The target was dynein light chain from Trichuris.

Target sequence: MPKEAFIKIVDMPENMRQRAVDLAKEALEKFEVEREMASYLKKGFEQTFGPTWHCIVGRQFSSYVTHENGSYIYFYLGKEAWLLFKSA

Starting antibody Fv, numbered sequentially along each chain: VH: QVQLVQSGPEVKKPGASVKVSCKASGYTFDEYPISWVRQAPGQGLEWLGWIDQEVDDTNYAQKFQGRVTMTTDTSTSTASMELRSLRSDDTAVYYCARFGDYVPVSDSDDDNVGKRPWGQGTLVTVSS VL: DIQMTQSPVSLSASVGDRVTITCRASQSIYDILNWYQQKPGRAPKLLIYYASKLQTGGPSRFSGRGSETEFSLTISSLQPEDFATYYCQQLKTLQYTFGQGTKLEIK

This is the structural model for those sequences.
């Protein structure tokens, strides 16, 4: 299991960064399908911080999204790229 | 022990290229990107870029875009940096290092988590 | 690009002194800042990460604080081995940038 996330792009405070990384690790332990990992991270984040969050999990992708201030993280954990952001 | 060991010093003429290598040991090479940093004599540190070999991704400092190429060879746990079209102001010590913006998972027990080794440095001298 | 400005550029101090070095970012980097120590002829060594966290095995006399744009490194009681050059580095953006360095010399 991966031990550290490599943060590529972030606009997010420390407690939220830590929560995102820990949920992603849990998702990797529980699921093999990327869509289920994305769902797990989104729902876990919404339980802690409220709606509405969006999550994309994959091996390689580009994105361009509008997000609320302080509500965006793009990181690698294991062989997956994880995008998590809030948009109303 | 987590170590990064670099190739020996190089002397080059302007216009030439140089390739500096960095051999990693003591950890799983693919799990961590390698950054390259240089330091001109009497000057500060300057980041050149990183390579993330696990996901085949690179990121170069704007100043060096087009002149630098970073590669890895997983079978030998070696990262390499090639700087082309050398100028006299490229004279510097070149370092490889294992740093980046990392967040450890909360329950990690791996002794290698948080280690940020640097290579010993490679002097590249460019003189006309 | 985020510019990192260290202050002072150099200072002289005596063994046992308390020293504070500052680092200012041109825009917010949250707490995503490292401090390094470099002795002549040696590679830099990580001292502080995420602005305030002491690297494992680092001496407890080193502490960091700050967030957003203003950061400081404090050495509570200088030892002979602390005379070195200190660098801050931001890692918030893809273009990692170092401060210009602060040289700490024996008085």
């Amino acid at each position: 299991m991966p031990k550290e996330a490599f943060i590529k792009i972030v606009d997010m405070p420390e407690n939220m960064r830590q929560r995102a990384v820990d949920l992603a690790k849990e998702a990797l332990e529980k699921f093999e399908v990327e869509r289920e990992m994305a769902s797990y991270l989104k729902k876990g984040f919404e339980q802690t911080f409220g709606p509405t969050w969006h999550c994309i999990v994959g091996r390689q992708f580009s994105s361009y999204v509008t997000h609320e201030n302080g509500s965006y993280i793009y990181f690698y954990l294991g062989k997956e790229a994880w995008l998590l952001f809030k948009s109303a | 022990q987590v170590q990064l060991v670099q190739s020996g010093p190089e002397v080059k003429k302007p216009g030439a290229s140089v390739k500096v290598s960095c051999k990693a040991s003591g950890y799983t090479f693919d799990e961590y990107p390698i950054s390259w940093v240089r330091q001109a004599p009497g000057q500060g540190l300057e980041w050149l870029g990183w390579i993330d070999q696990e996901v085949d991704d690179t990121n170069y400092a704007q100043k060096f875009q087009g002149r630098v190429t970073m590669t890895t060879d997983t079978s030998t746990s070696t990262a390499s940096m090639e700087l082309r079209s050398l100028r006299s102001d490229d004279t510097a010590v070149y370092y490889c290092a294992r740093f980046g913006d990392y967040v450890p998972v909360s329950d990690s027990d791996d002794d290698n988590v948080g280690k940020r080794p640097w290579g010993q440095g490679t002097l590249v001298t460019v003189s006309s | 690009d985020i510019q990192m400005t260290q202050s002072p550029v150099s200072l002289s101090a005596s063994v046992g002194d308390r020293v504070t070095i500052t680092c200012r970012a041109s825009q917010s980097i949250y707490d995503i800042l490292n401090w390094y120590q470099q002795k002549p002829g040696r590679a830099p060594k990580l001292l502080i990460y995420y602005a305030s966290k002491l690297q494992t095995g680092g001496p407890s006399r080193f502490s960091g604080r700050g967030s957003e744009t203003e950061f400081s490194l404090t050495i509570s009681s200088l030892q002979p081995e602390d005379f070195a050059t200190y660098y801050c580095q931001q890692l918030k953006t893809l273009q990692y940038t170092f401060g210009q360095g602060t040289k700490l010399e024996i008085k």

All structures and binding effects described here were predicted by computation, and none was measured.

## Mutant 1: H:P33N and L:Y96G

Substituting H:P33N in the heavy chain and L:Y96G in the light chain gave a much poorer predicted binder. In the parent sequence, H:P33 of CDR-H1 packed against F6 on a target strand (target residues carry no prefix), and L:Y96 of CDR-L3 grazed the same ring. The mutant could not be placed reliably on the target. A polar asparagine and a glycine may have dismantled the nonpolar surround of F6.

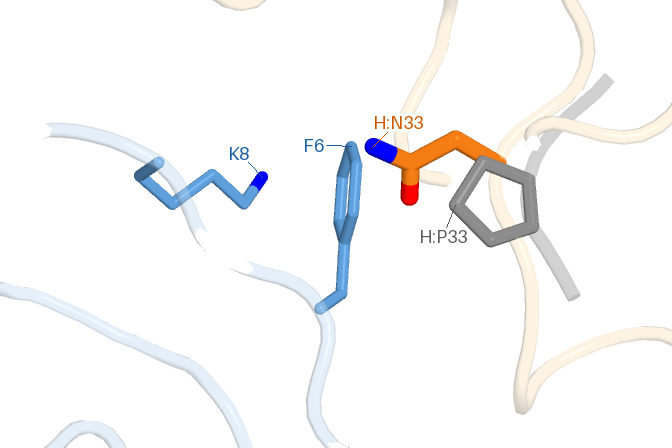
H:P33N overlaid on the parent's pose near target F6 and K8, with the old side chain gray, the new one orange and target residues blue. Throughout, dashed lines are the polar contacts of just the one model drawn; the text counts only contacts that most of the models share.

## Mutant 2: L:D31E and L:Y96F

L:D31E with L:Y96F also made a far poorer predicted binder. L:D31 of CDR-L1 had formed a salt bridge with target R17 while lying near the like-charged E14. Glutamate keeps that charge but reaches farther, and phenylalanine lacks the tyrosine hydroxyl. Both substitutions were conservative, yet no dependable binding geometry emerged, leaving the cause unclear.

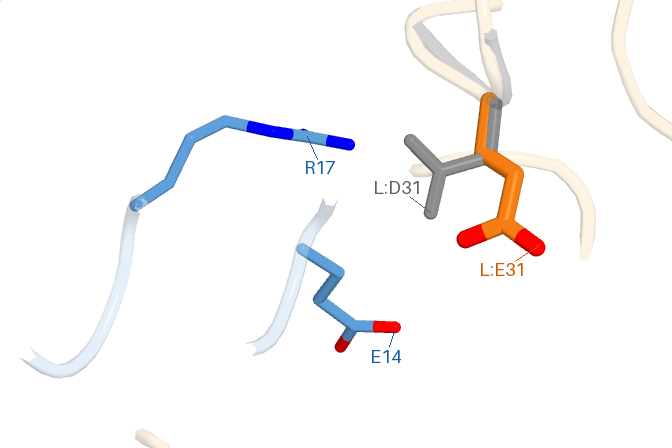
L:D31E overlaid on the parent's pose, beside target E14 and R17.

## Mutant 3: H:G114T and H:R116A

The mutant carrying H:G114T and H:R116A was a much poorer predicted binder. Both CDR-H3 residues had held target E4, H:G114 through a backbone hydrogen bond and H:R116 through a salt bridge. The new complex was too uncertain to interpret. Alanine cannot pair with a carboxylate, and threonine may have restricted a backbone that needed glycine's freedom.

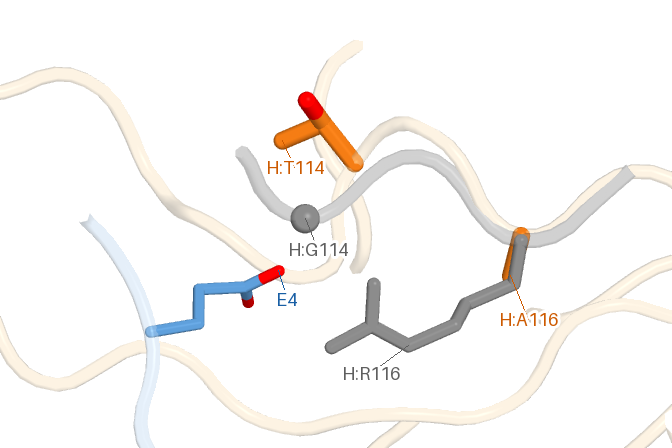
H:G114T and H:R116A overlaid on the parent's pose, around target E4.

## Mutant 4: H:S108R and H:V113I

With H:S108R and H:V113I, the antibody was neither a better nor a poorer predicted binder, and the parent sequence was kept. Isoleucine packed against target K3 and E4 just as valine had. H:S108 had only brushed K3, and arginine found no lasting partner, while H:D107 came near the like-charged target E29. These CDR-H3 positions apparently had room for larger side chains.

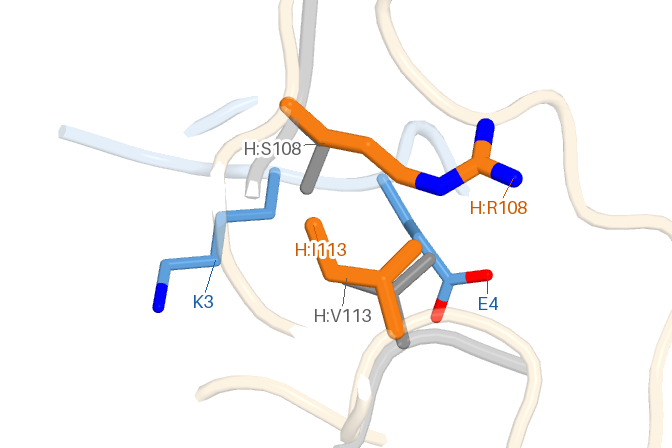
H:V113I and H:S108R with target K3 and E4.

## Mutant 5: H:D107R and H:D110S

Combining H:D107R and H:D110S produced a far poorer predicted binder. H:D110 had rested against target K3, whereas H:D107 had no stable contact. The mutant's position on the target was unresolved. Together the substitutions made CDR-H3 considerably less negative, which plausibly suited the nearby target lysines K3 and K25 badly.

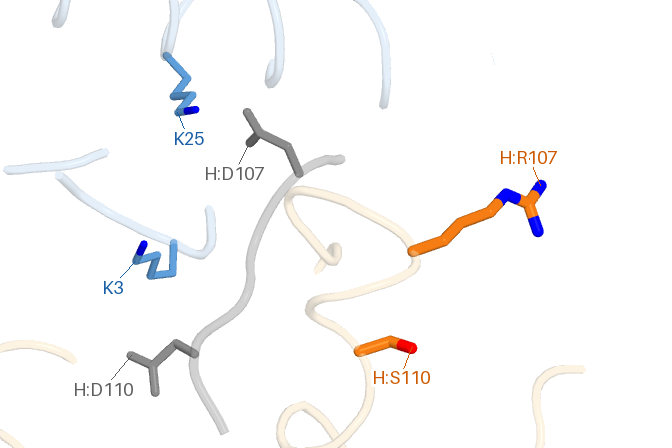
H:D110S and H:D107R overlaid on the parent's pose, with target K3 and K25.

## Mutant 6: H:Y102S and L:L94F

A much poorer predicted binder resulted from H:Y102S and L:L94F. H:Y102 of CDR-H3 had packed against target E4 and F6. Serine still touched both and hydrogen-bonded to E4, but H:Y32 lost its hold on E4, and H:W50 lost F6. In CDR-L3, phenylalanine met target I9 where leucine had met K8. The tyrosine's bulk may have supported its neighbors in a way that a new hydrogen bond could not replace.

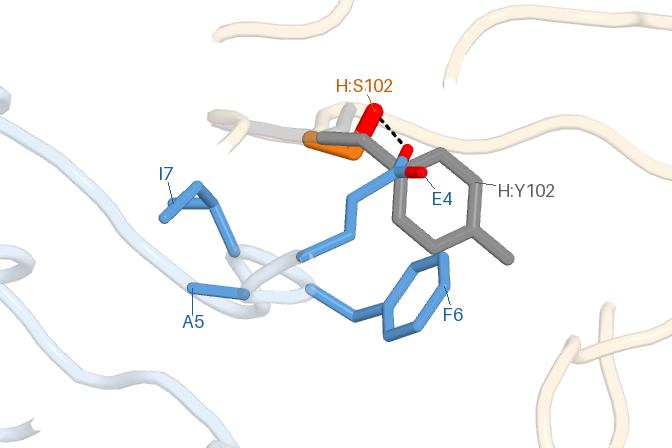
H:Y102S beside target E4, A5, F6 and I7.

## Mutant 7: H:V103L and L:Y96F

H:V103L, paired with L:Y96F, yielded a far poorer predicted binder. H:V103 had made a backbone-to-backbone hydrogen bond with target A5, its side chain lying between strand residue I7 and helix residues Q18 and V21. No trustworthy complex was obtained. Leucine may have fitted that space badly, but this was also the third mutant to alter L:Y96 and lose a defined pose, so either substitution could have been responsible.

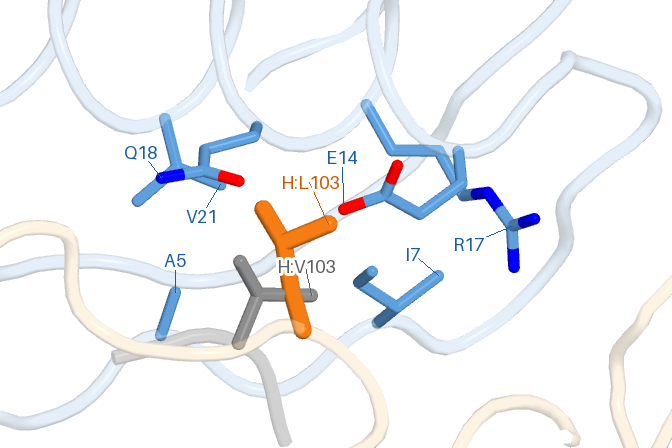
H:V103L among target A5, I7, E14, R17, Q18 and V21.

## Mutant 8: H:D57Q and H:P104A

After H:D57Q and H:P104A, the antibody was a much poorer predicted binder. H:D57 of CDR-H2 had formed a salt bridge with target K8, and the backbone of H:P104 had hydrogen-bonded to Q18. The mutant had no reliable placement. Glutamine removed the charge facing K8, while alanine may have loosened a CDR-H3 shape that proline had fixed.

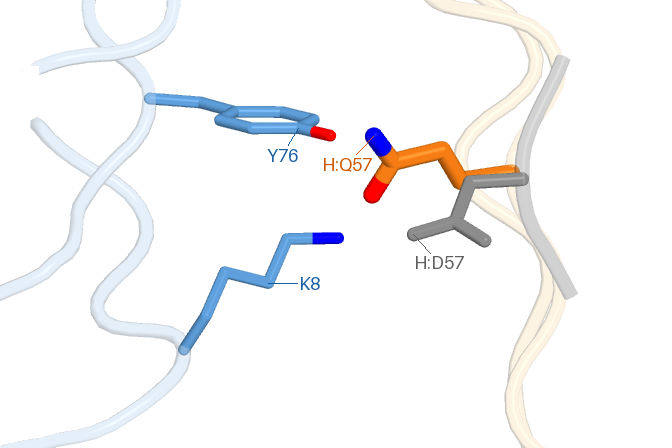
H:D57Q overlaid on the parent's pose, near target K8 and Y76.

## Mutant 9: H:D101N and H:D111E

H:D101N together with H:D111E gave a better predicted binder, which became the parent sequence. Asparagine preserved both the backbone hydrogen bond and the packing with target I7, and position H:111 had no steady contact before or after. Elsewhere, H:V55 gained packing on target K79, H:D57 on Y76 and L:L94 on I9. A neutral amide may have been easier to bury beside I7 than a carboxylate, although neither substitution was tried alone.

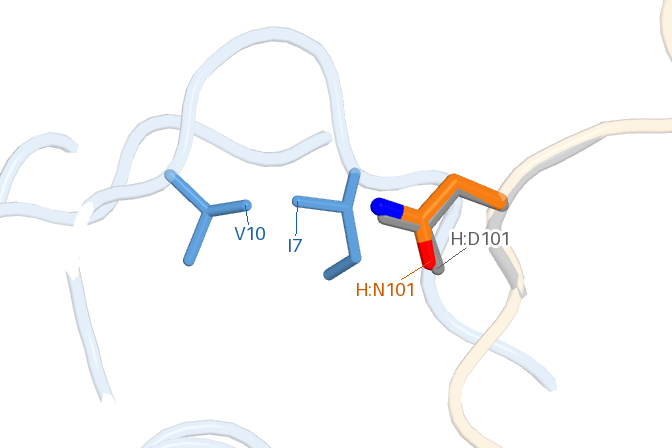
H:D101N next to target I7 and V10.

## Mutant 10: L:Y30P and L:I32T

The CDR-L1 substitutions L:Y30P and L:I32T made a poorer predicted binder. L:Y30 had lain across target D11, M12 and P13, hydrogen-bonding to D11 and the M12 backbone; proline merely brushed D11. L:I32 had packed on R17, whereas threonine only skimmed V10, and L:K92 lost its packing on V10. New contacts from L:Y50 to R17 and H:D107 to K25 apparently could not compensate.

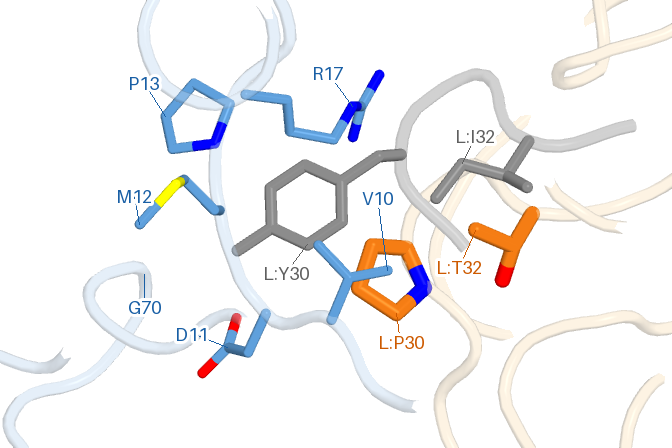
L:Y30P and L:I32T with target V10, D11, M12, P13, R17 and G70.

## Mutant 11: H:G100L and H:Y102R

Introducing H:G100L and H:Y102R left a far poorer predicted binder. H:G100 had lightly touched target F6, and leucine made no persistent contact. Arginine formed a salt bridge with E4 but gave up the tyrosine's packing on F6. H:Y32 again let go of E4, and H:V103 lost Q18. As in mutant 6, an added polar bond to E4 was not enough, though leucine may also have distorted the loop.

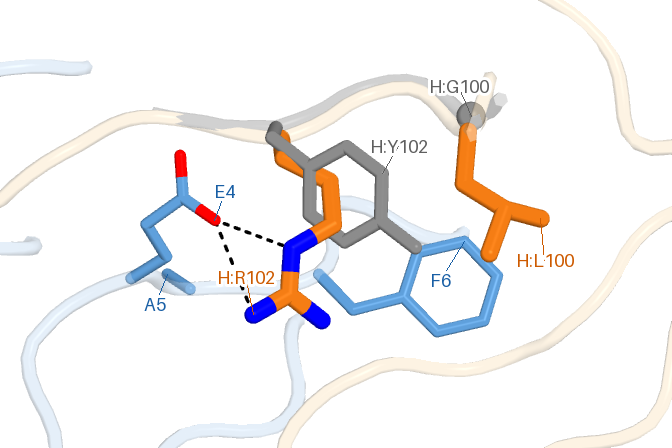
H:Y102R and H:G100L beside target E4, A5 and F6.

## Mutant 12: H:P33R and H:N101W

The pair H:P33R and H:N101W was a much poorer predicted binder than its parent. Arginine still packed on target F6. Tryptophan kept the contacts with I7 and reached V10 and R17 too, while H:D107 gained a salt bridge to K25 and L:L94 lost I9. The contacts did not explain so large a decline. Crowding, or a charge beside the F6 ring, was a possible cause.

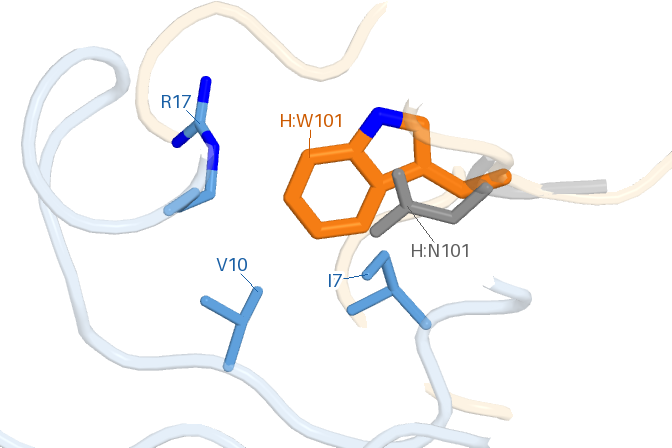
H:N101W with target I7, V10 and R17.

## Mutant 13: H:E54Q and H:D109N

With H:E54Q and H:D109N came a better predicted binder, and both substitutions were carried forward. Glutamine in CDR-H2 packed against the target loop residue K79, as glutamate had done without forming a salt bridge. Position H:109 had no lasting target contact in either form. Unchanged contacts left the gain unexplained, although shedding unpaired charges may have helped.

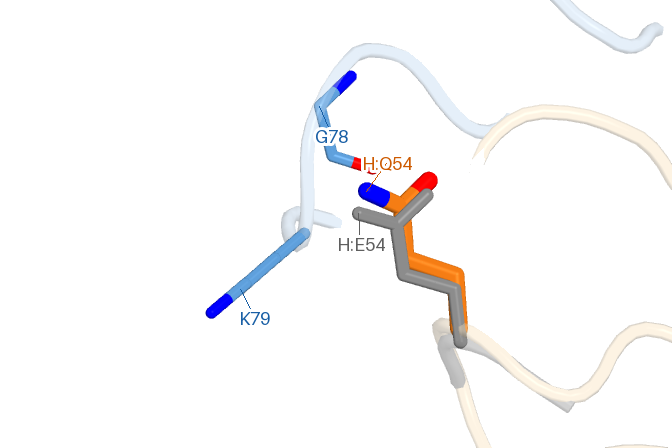
H:E54Q beside target G78 and K79.

## Mutant 14: H:S108A and L:K92Y

H:S108A and L:K92Y gave a predicted binder about equal to the parent sequence, which was retained. Alanine, like serine, just grazed target K3. The CDR-L3 tyrosine kept lysine's packing on V10 and added a hydrogen bond to its backbone. Meanwhile, H:D57 lost its packing on Y76 and L:L94 on I9, so gains and losses may have canceled.

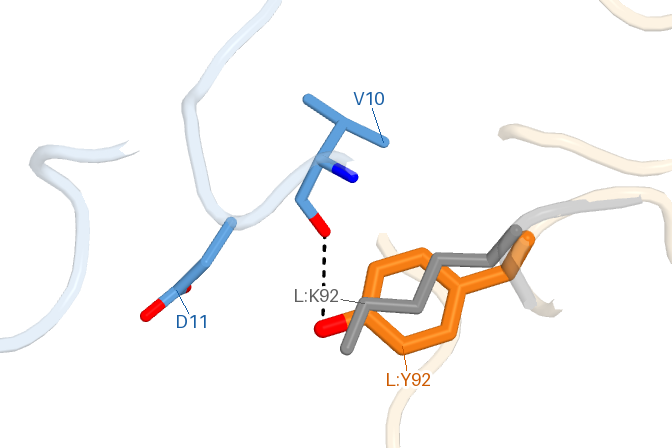
L:K92Y near target V10 and D11.

## Mutant 15: H:N101G and H:D107I

A far poorer predicted binder followed from H:N101G and H:D107I. Glycine abandoned target I7, and its backbone bonded to E4 instead, as did that of H:G114. H:D107 had formed a salt bridge with K25 in this parent, whereas isoleucine packed on K3. H:Y102 lost F6, and H:S106 lost its hydrogen bond to Q18. CDR-H3 seemed to have slipped along the target strand, perhaps through added flexibility, the missing charge or both.

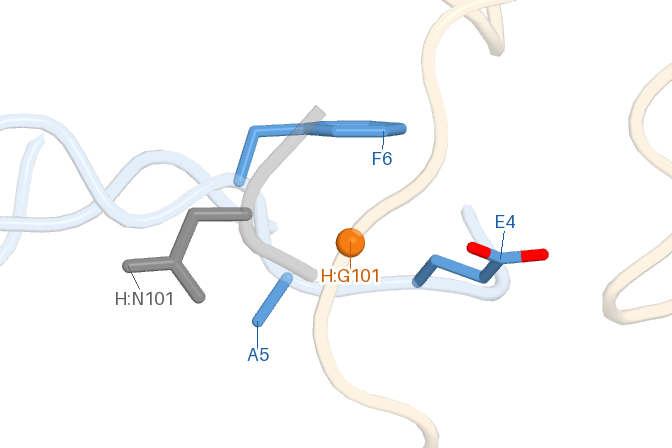
H:N101G with target E4, A5 and F6, the parent overlaid on the mutant's pose.

## Mutant 16: H:D52F and L:K92Y

The mutant with H:D52F and L:K92Y was a better predicted binder and replaced the parent sequence. H:D52 of CDR-H2 had scarcely reached target F6 and Y76, but phenylalanine packed against both rings. L:Y92 packed on V10, as lysine had. Because L:K92Y had brought no net gain in mutant 14, the likelier source was H:D52F, which put a nonpolar ring in place of a charge beside an aromatic patch.

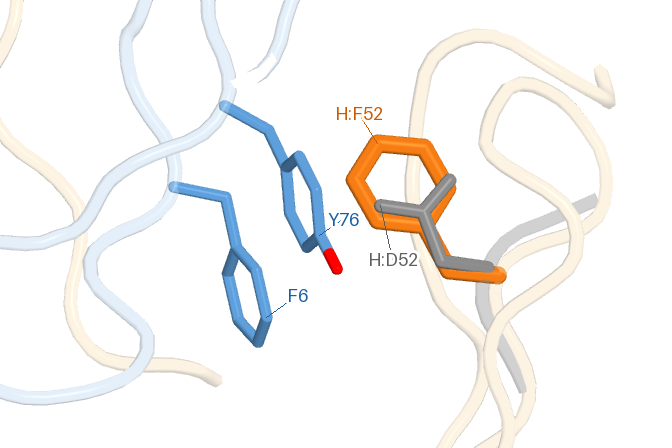
H:D52F with target F6 and Y76.

## Mutant 17: H:N101H and H:V105L

H:N101H plus H:V105L resulted in a poorer predicted binder. Histidine maintained the contacts with target I7. Leucine kept valine's backbone hydrogen bond to K3 and its packing on K3 and K25, and also reached V21, while H:G114 gained a backbone bond to E4. The contacts offered no explanation for the decline, though larger side chains may have strained a closely fitted loop.

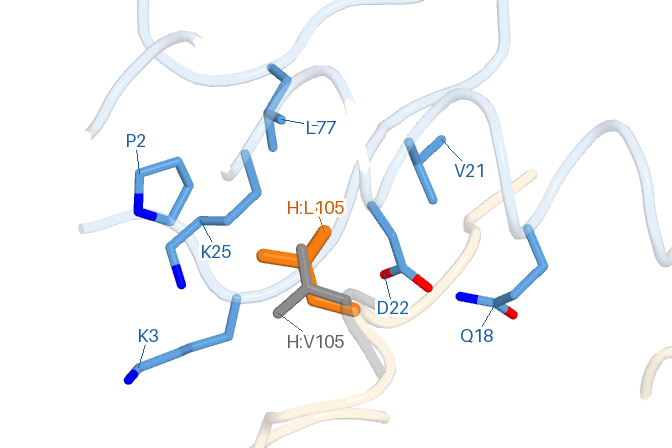
H:V105L among target P2, K3, Q18, V21, D22, K25 and L77.

## Mutant 18: H:Y102L and H:D110S

With H:Y102L and H:D110S, the mutant was a comparable predicted binder, and the parent sequence stood. Leucine kept the packing on target F6, and H:P104 took over contact with E4. Serine gave up H:D110's packing and salt bridge with K3. H:V103 lost Q18 and L:L94 lost I9, but L:D31 no longer lay near the like-charged E14.

Compared with serine and arginine, leucine suggested that nonpolar bulk mattered at H:102. The tolerance of H:D110S also pointed to H:D107R as the larger problem in mutant 5, although the parents differed.

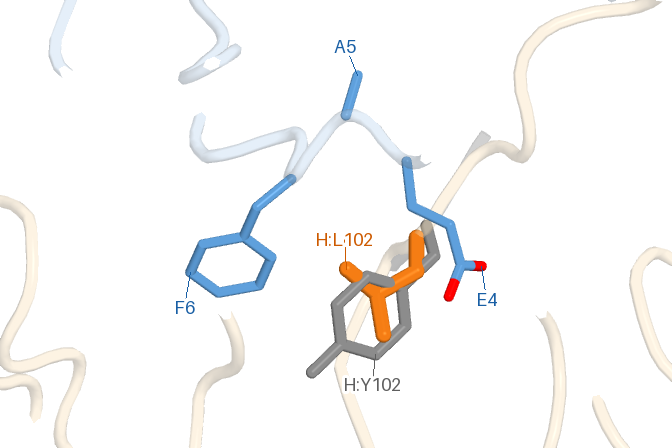
H:Y102L beside target E4, A5 and F6.

## The resulting antibody

Mutant 16 was the best overall, a far better predicted binder than the starting antibody, with a confidently modeled interface. It carried H:D52F, H:E54Q, H:D101N, H:D109N, H:D111E and L:K92Y.

Final sequence: VH: QVQLVQSGPEVKKPGASVKVSCKASGYTFDEYPISWVRQAPGQGLEWLGWIFQQVDDTNYAQKFQGRVTMTTDTSTSTASMELRSLRSDDTAVYYCARFGNYVPVSDSNDENVGKRPWGQGTLVTVSS VL: DIQMTQSPVSLSASVGDRVTITCRASQSIYDILNWYQQKPGRAPKLLIYYASKLQTGGPSRFSGRGSETEFSLTISSLQPEDFATYYCQQLYTLQYTFGQGTKLEIK

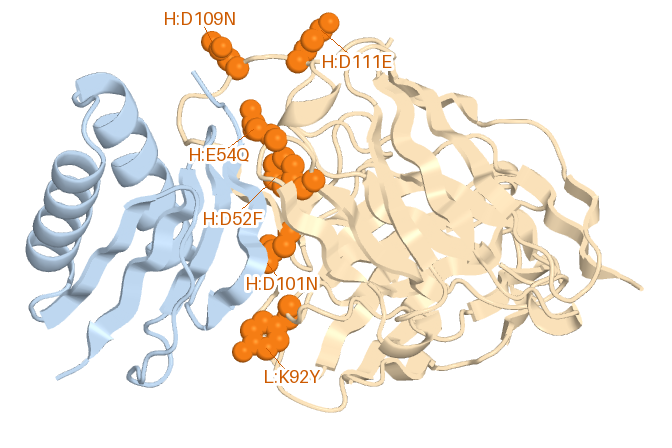
The final complex, with the target pale blue, the antibody pale orange and side chains that differ from the start as orange spheres.

The predictions favored a CDR-H3 laid along the target strand, with the backbones of H:101, H:103 and H:105 bonded to target I7, A5 and K3. Asparagine at H:101 and valines at H:103 and H:105 suited this fit, while H:P104 and H:S106 reached the helix at Q18 and D22. Around target F6 and Y76, they favored nonpolar side chains: H:P33, H:W50, H:F52, H:V55 and tyrosine or leucine at H:102.

Complementary charges bordered this core, with H:R116 facing target E4, H:D57 facing K8, H:D107 facing K25, L:D31 facing R17 and L:K53 facing E14. L:Y30 supplied both a ring and hydrogen bonds at target D11 to P13. Neutral amides were acceptable at H:54 and H:109, and H:108, H:110 and H:113 tolerated change.

Because substitutions came in pairs, these preferences remained inferences. The predictions argued against glycine or bulky rings at H:101, polar or charged replacements at H:33 and H:102, removing the charges that faced target E4, K8 and K25, and altering L:Y30 or L:Y96.